Target, a DNA/RNA-binding Alba-like domain-containing protein from Dictyostelia (possibly a single domain of it): MKMSNTNNNSADVTVINNTKKIKISSDVSKSLFYFSDLTARFLESEEFVDISGLGKAVSKVITTIDHLSSKNVVNVVKVHTGINSNVELVVRVSKGSGHSEYLKSMEERKSRNPTTNE

Starting binder, a 126-residue nanobody: QVQLQESGGGLVQAGGSLRLSCAASGNISGIYQYGWYRQAPGKERELVASIVTEDDTDYADSVKGRFTISRDNAKNTVYLQMNSLKPEDTAVYYCAAIDEDSYTGYGDFEDNAGYWGQGTQVTVSS

Computed backbone of the complex, before any changes:
Amino acid sequence: MKMSNTNNNSADVTVINNTKKIKISSDVSKSLFYFSDLTARFLESEEFVDISGLGKAVSKVITTIDHLSSKNVVNVVKVHTGINSNVELVVRVSKGSGHSEYLKSMEERKSRNPTTNE
Amino acid sequence: QVQLQESGGGLVQAGGSLRLSCAASGNISGIYQYGWYRQAPGKERELVASIVTEDDTDYADSVKGRFTISRDNAKNTVYLQMNSLKPEDTAVYYCAAIDEDSYTGYGDFEDNAGYWGQGTQVTVSS
């Protein structure tokens, strides 16, 4: 059962110079947690993950990184800004001290009964 | 738990404006994202706007430039300012929220939203 992951994430992920890159899109249907959870999953096996956005999507990169940083899931290693027909933000992150706790909460959500305490 | 209560719907002439409100109460500290949906009779429910922060908002193409989502954290309220209304905007409008407990890691906003208001009717007459 691979319901949600077949919609978007394979199209949004590339590998450049042995670093996974998550390209954030300005899609009203995607939740904040989609990109933050995807980042956390890639950091299970990757030393670095790049999160990028163009134009309107720059603000989504910022909110995704802020969410992850507030839980110590990531450390920001490098920030790159530029202009490529539009404003661009690329943030490189590595695993932070809260990463394993974040993955644990993700696994708990996958098996969860949020309205029951069984 | 979280309770969401919409208000501000009604009957308005085409070209007019309405402002919808969604008051959030209960255990709201864990809410990370709000959205406004609408559903017209016989149509699928449609996400028209979503907000994480004042600087992180998104809109469906059908409402861009006419609708503005915003939030007031001091009042725990999310707004949808609807300008230049058209008969096609006639629908029941719902507020929805995603928090850590409702988020599953799969699907779109709707698949992860754990809290929904009762809805408020907006009717735009020509």

The site combined a target loop, S26 to L32, with helical residues including F33, S59, K60, T63, K71, R109 and K110. The binder's CDR1 lay against L32 and F33, CDR2 met the loop and the K60 helix, and CDR3 reached from S29 across to K110. Numbering runs sequentially along each chain, not by an antibody scheme. All structures and effects described here were computed from models of the interface, not measured.

## Round 1: Q33F+G107Q

The paired swaps Q33F+G107Q were predicted to diminish binding. In CDR1, Q33 had rested against target S31 and hydrogen-bonded to the backbone of target L32, while G107 in CDR3 had no lasting contact. The variant could not be placed reliably. Phenylalanine cannot supply that hydrogen bond, but either swap could have been responsible. The starting design remained the current lead.

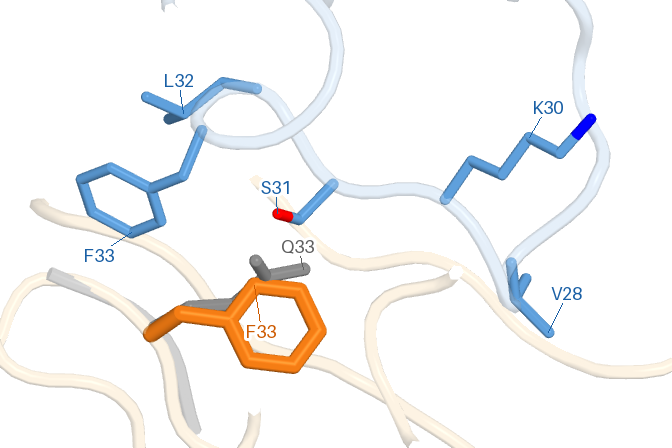
Q33F near target S31, L32 and F33, with the old side chain gray, the new one orange and target residues blue. Throughout, dashed lines are the polar contacts of just the one model drawn; some don't hold up in repeat predictions, and the text doesn't count them.

## Round 2: D56S

D56S was predicted to destabilize the complex and was dropped. This CDR2 aspartate had lain against target S59, K60 and T63, with a salt bridge to K60 and a hydrogen bond to T63. No dependable pose emerged with serine, which is shorter and uncharged and probably could not serve both partners.

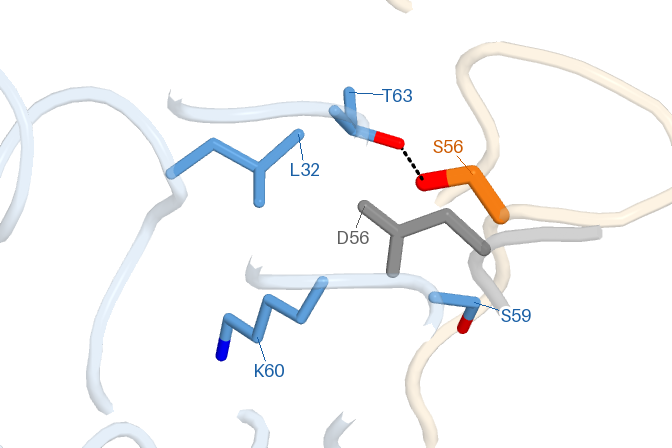
D56S beside target S59, K60 and T63.

## Round 3: Y103M

Y103M, in CDR3, was predicted to boost binding and became the current lead. Like the tyrosine, methionine packed against target F33 and R109, but its backbone hydrogen bond moved from R109 to target R112 as the pose shifted.

The backbones of binder E100 and T104 gained bonds to target R112 and R109, respectively, and binder Y106 met target P114. Binder Y32 lost its bond to target K71, and binder D108 left target S29. A slimmer, flexible side chain may have let CDR3 settle more favorably.

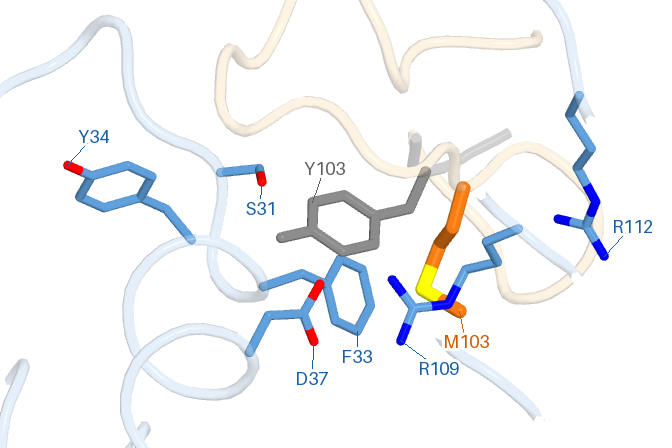
Y103M among target F33, R109 and R112.

## Round 4: D58T

A large loss of binding was predicted for D58T, so it was not kept. D58, in CDR2, had hydrogen-bonded to target S26, touched D27 and V28, and formed a salt bridge with K60. The threonine variant found no convincing placement. Removing the carboxylate likely broke a link between the target's loop and its K60 helix.

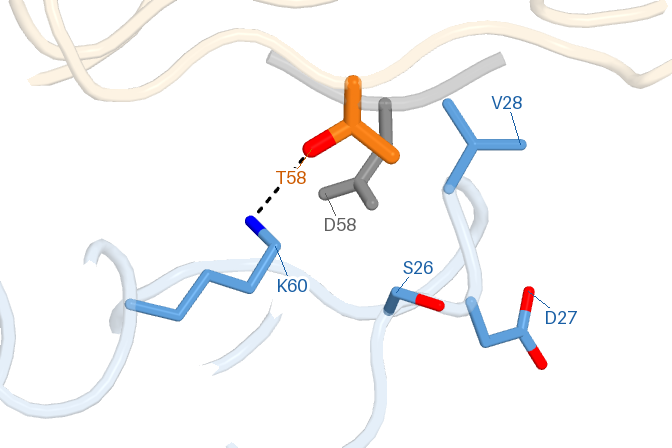
D58T with target S26, D27, V28 and K60.

## Round 5: S102N

S102N was predicted to destabilize the complex severely and was set aside. The CDR3 serine had only grazed target R112, yet with asparagine the binder's position became uncertain. So faint a contact did not explain so large an effect.

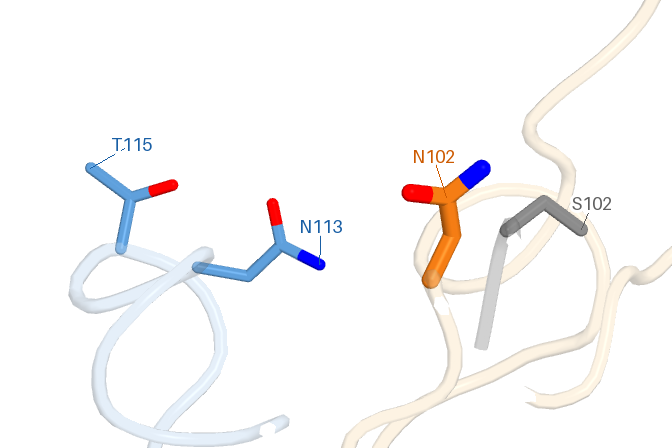
S102N near target N113 and T115.

## Round 6: F109W

With F109W, predicted binding diminished sharply, and phenylalanine stayed. This CDR3 residue had made a backbone-to-backbone hydrogen bond with target S29. Tryptophan has the same backbone groups, but it gave no trustworthy pose. Its larger ring may have disturbed the CDR3 shape that presented them.

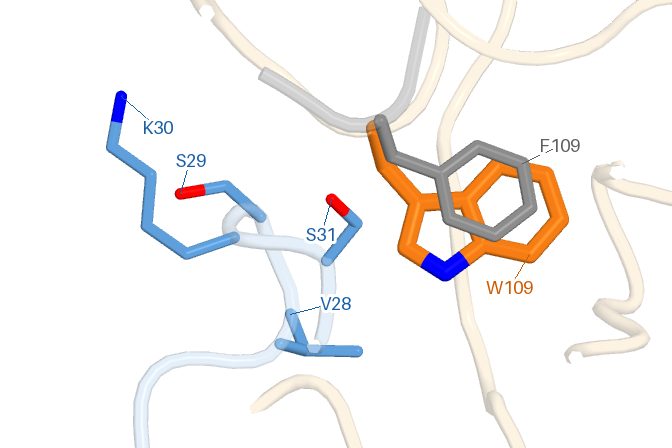
F109W alongside target V28, S29, K30 and S31.

## Round 7: E110S

E110S was predicted to diminish binding and was not carried forward. Neither side chain at this CDR3 position held a steady contact with the target. The losses came elsewhere: the backbone bonds from binder E100 to target R112 and from binder T104 to target R109, along with binder Y106's contact with target P114. The glutamate may have supported the loop's arrangement indirectly.

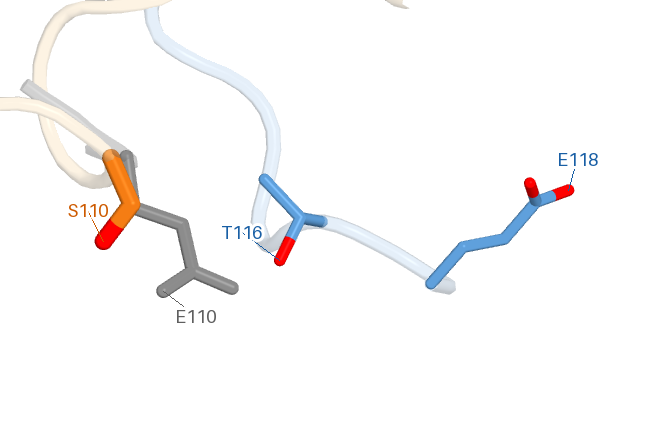
E110S near target T116 and E118.

## Round 8: D111W

The model predicted that D111W would greatly destabilize the complex, leaving the current lead in place. The CDR3 aspartate had sat against target P114, and the variant had no reliable fit. A bulky ring might seem a good partner for proline, but its size, or the lost charge, was apparently poorly tolerated.

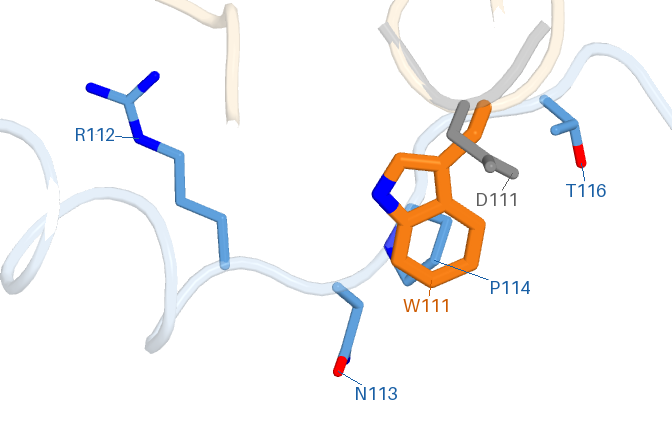
D111W, with the variant laid onto the earlier design's pose, near target R112, N113 and P114.

## Round 9: Y106P

Y106P lowered predicted binding and was discarded. The CDR3 tyrosine had leaned on target P114, whereas proline lay against target D37 and R41. Binder D108 regained target S29, but binder E100, T104 and G107 lost backbone bonds to target R112, R109 and S31, respectively. Losing the aromatic ring and stiffening the backbone plausibly both helped to reroute the loop.

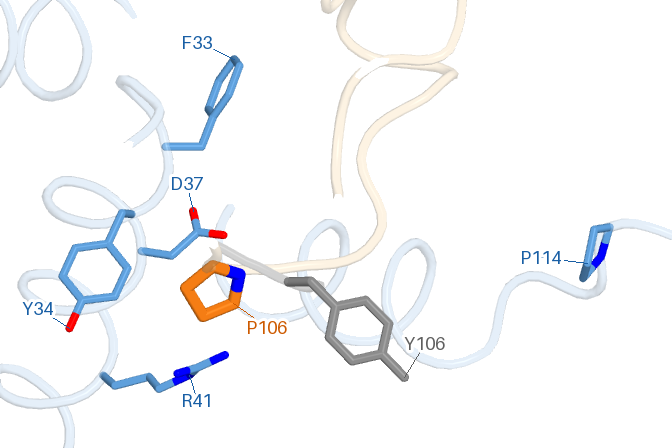
Y106P with target D37, R41 and P114.

## Round 10: Y32F+N112D

Together, Y32F+N112D were predicted to stabilize the complex, and both entered the current lead. In CDR1, Y32 had touched target F33 and H67, and phenylalanine retained only F33. The tyrosine's bond to target K71 had already gone in round 3, so its hydroxyl may have been dispensable. In CDR3, N112 had merely brushed target S31, while aspartate, a good hydrogen-bond acceptor, sat against that serine and bonded to it.

The pose shifted again. Binder E100 gained a salt bridge and a backbone bond to target R109, and binder M103 reached target M106, while binder E100, D101 and M103 gave up backbone bonds to target R112. Neither swap was tested alone, so the credit belonged to the pair.

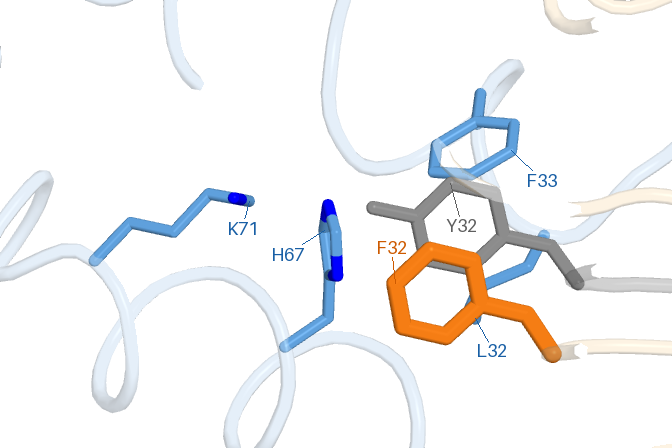
Y32F near target L32, F33, H67 and K71.

## Round 11: M103L

M103L was predicted to weaken the complex, so methionine was retained. Leucine still touched target F33 and R109 but lacked the contact with target M106 and the backbone bond to R109. Taken with round 3, this suggested that a long, unbranched side chain suited the spot better than a branched or aromatic one.

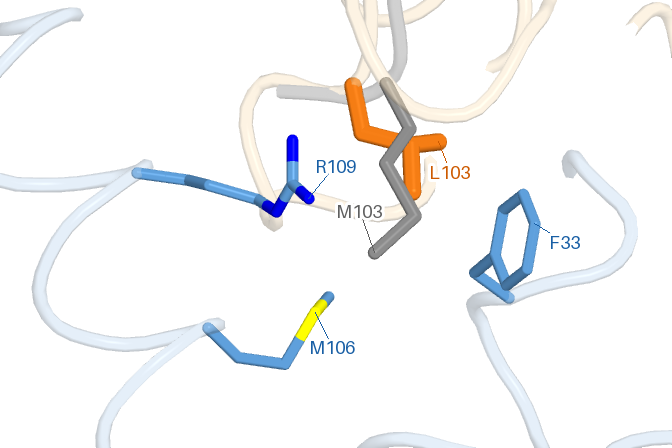
M103L with target F33, M106 and R109.

## Round 12: T53G+G107P

T53G+G107P brought a steep fall in predicted binding, and neither was kept. T53, in CDR2, had been only marginally in contact with target T63, but G107 had been hydrogen-bonding to target S31 through its backbone. The variant's placement was unresolved. Proline lacks a backbone NH and restricts the chain, making it a plausible cause, though T53G may also have contributed.

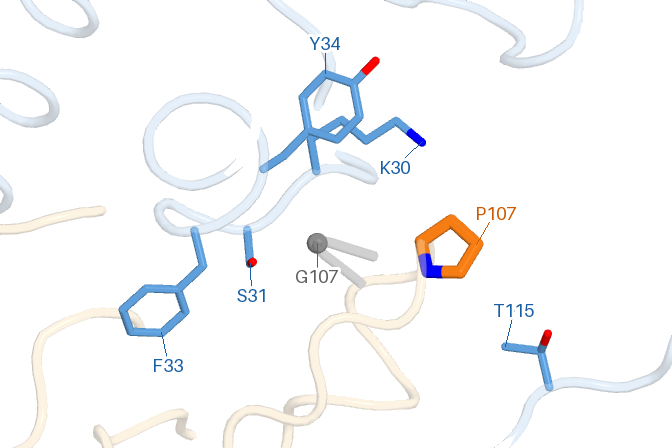
G107P, with the variant laid onto the earlier design's pose, near target K30, S31, F33 and Y34.

## Round 13: D108Y

Predicted binding received a boost from D108Y, which joined the current lead. The CDR3 aspartate had formed a salt bridge with target K30. Tyrosine instead packed against target S29, K30 and Y34. Binder F32 also gained target L32, while binder I98 left target F33. A ring can lie along a lysine's hydrocarbon stem and against another aromatic residue, and this broader contact seemed to outweigh the lost charge pair.

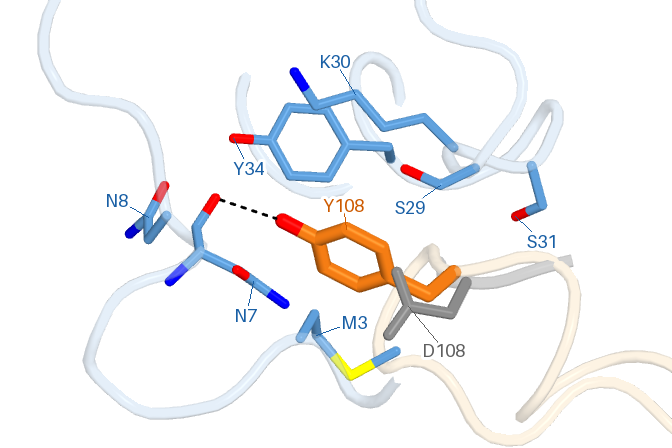
D108Y beside target S29, K30 and Y34.

## Round 14: G107R

G107R was predicted to diminish binding drastically and went no further. Glycine had maintained a backbone-to-backbone bond with target S31, and with arginine no credible pose was found. That close approach probably left little room for a side chain, or required a backbone shape that glycine adopts most easily.

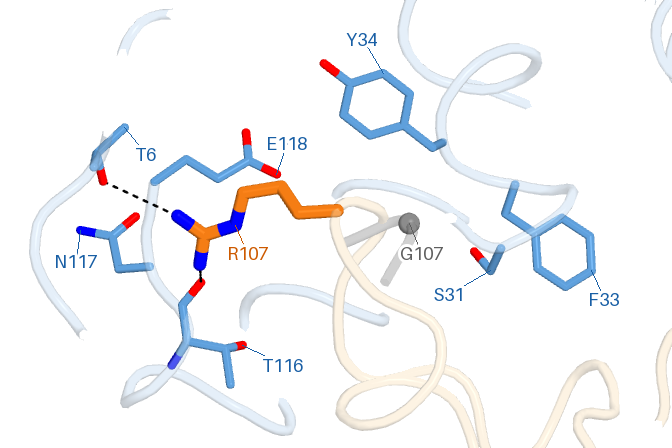
G107R near target S31, F33 and Y34.

## Round 15: Y106S

The complex was predicted to be destabilized by Y106S, and the current lead stood. By this stage, Y106 lay against target K110, N113 and T115 and hydrogen-bonded to the backbones of K110 and N113. Serine made no persistent contact, and binder M103 lost its backbone bond to target R109. As with proline, the tyrosine's reach appeared to be missed: a hydroxyl on a short side chain did not replace it.

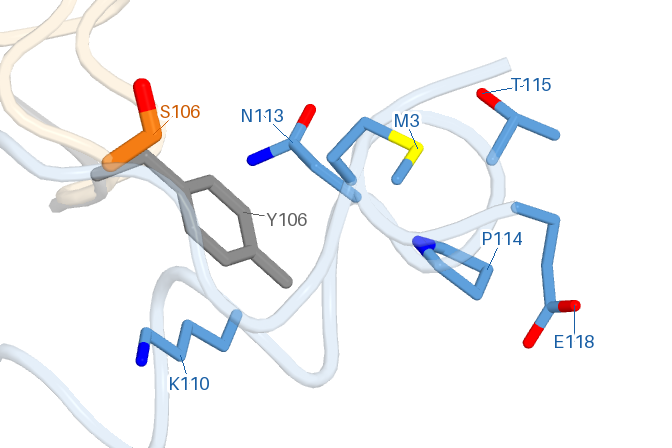
Y106S near target K110, N113 and T115.

## Round 16: G107E

G107E was predicted to destabilize the complex substantially, so glycine remained. Glutamate preserved the backbone bond with target S31, touched target K30 and Y34, and formed a salt bridge with K30, but it also approached the like-charged target D12. Binder D58 and I98 gained contacts with target K60 and F33, respectively. However, binder F32 lost target L32, and binder Q33 lost its hold on target S31 and L32.

Repulsion may have contributed, but since positively charged arginine also fared badly, the likelier common problem was replacing glycine at all.

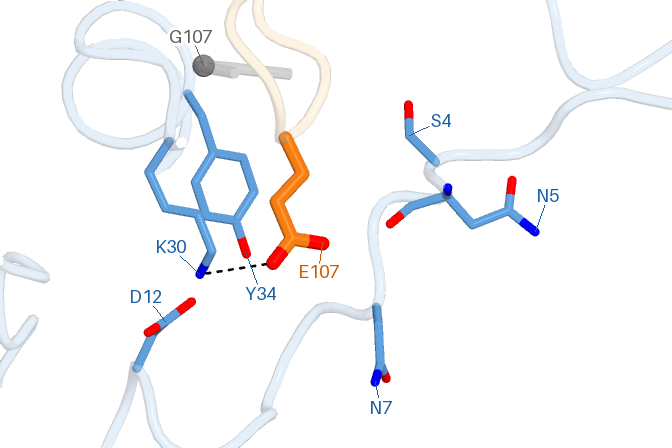
G107E, with the old binder laid onto the new pose, near target D12, K30 and Y34.

## Round 17: S50D+D58Y

For S50D+D58Y, the prediction was greatly diminished binding, and both CDR2 swaps were dropped. S50 had just skimmed target V28, while D58 had engaged target S26, D27, V28 and K60. The variant could not be positioned with any certainty. Losing D58 echoed round 4, although a new charge beside the hydrophobic V28 could also have hurt.

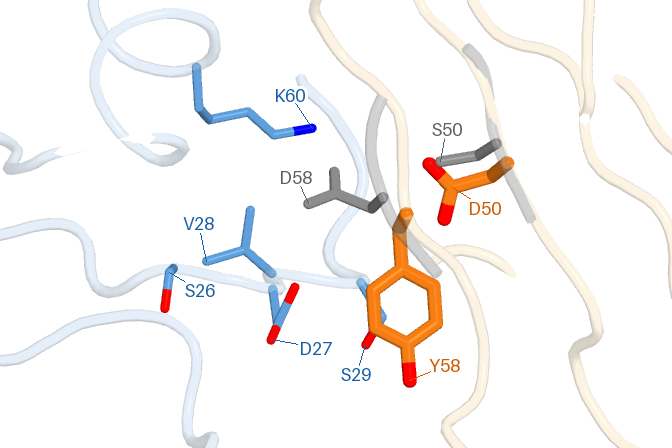
S50D+D58Y with target S26, D27, V28 and K60.

## The best design and what the target favored

The best design was the lead from round 13, carrying Y32F+Y103M+D108Y+N112D. It had a confidently modelled interface and was predicted to bind far better than the start.

Final sequence: QVQLQESGGGLVQAGGSLRLSCAASGNISGIFQYGWYRQAPGKERELVASIVTEDDTDYADSVKGRFTISRDNAKNTVYLQMNSLKPEDTAVYYCAAIDEDSMTGYGYFEDDAGYWGQGTQVTVSS

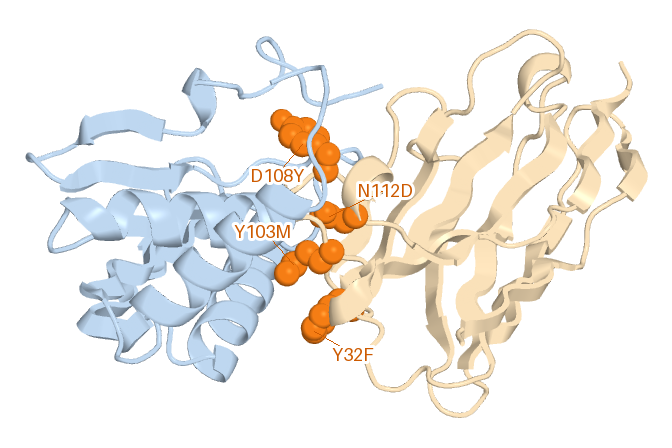
The whole final complex, with the target pale blue, the binder pale orange and side chains that differ from the start shown as orange spheres.

The predictions favored aspartates at binder positions 56 and 58, both paired with target K60 and hydrogen-bonded to target T63 and S26, respectively. Along the target's S29 to L32 stretch, they favored hydrogen bonds from binder Q33, D112 and the backbones of G107 and F109. Binder E100 paired with target K71 and R109, and binder L47 and V52 covered target V28 and L32, though these positions were never varied.

For packing, the preferred residues were a flexible methionine at 103 against target F33, M106 and R109, a tyrosine at 106 reaching target K110 and N113, and a tyrosine at 108 over target K30 and Y34. F32 added aromatic contact with target L32 and F33, but it and D112 were supported only as a pair.

The predictions argued against neutralizing D56 or D58, shortening Y106, branching the side chain at 103, or replacing G107. They also favored leaving binder S102, F109, E110 and D111 alone, since even CDR3 side chains with little or no target contact appeared to help hold the interface together.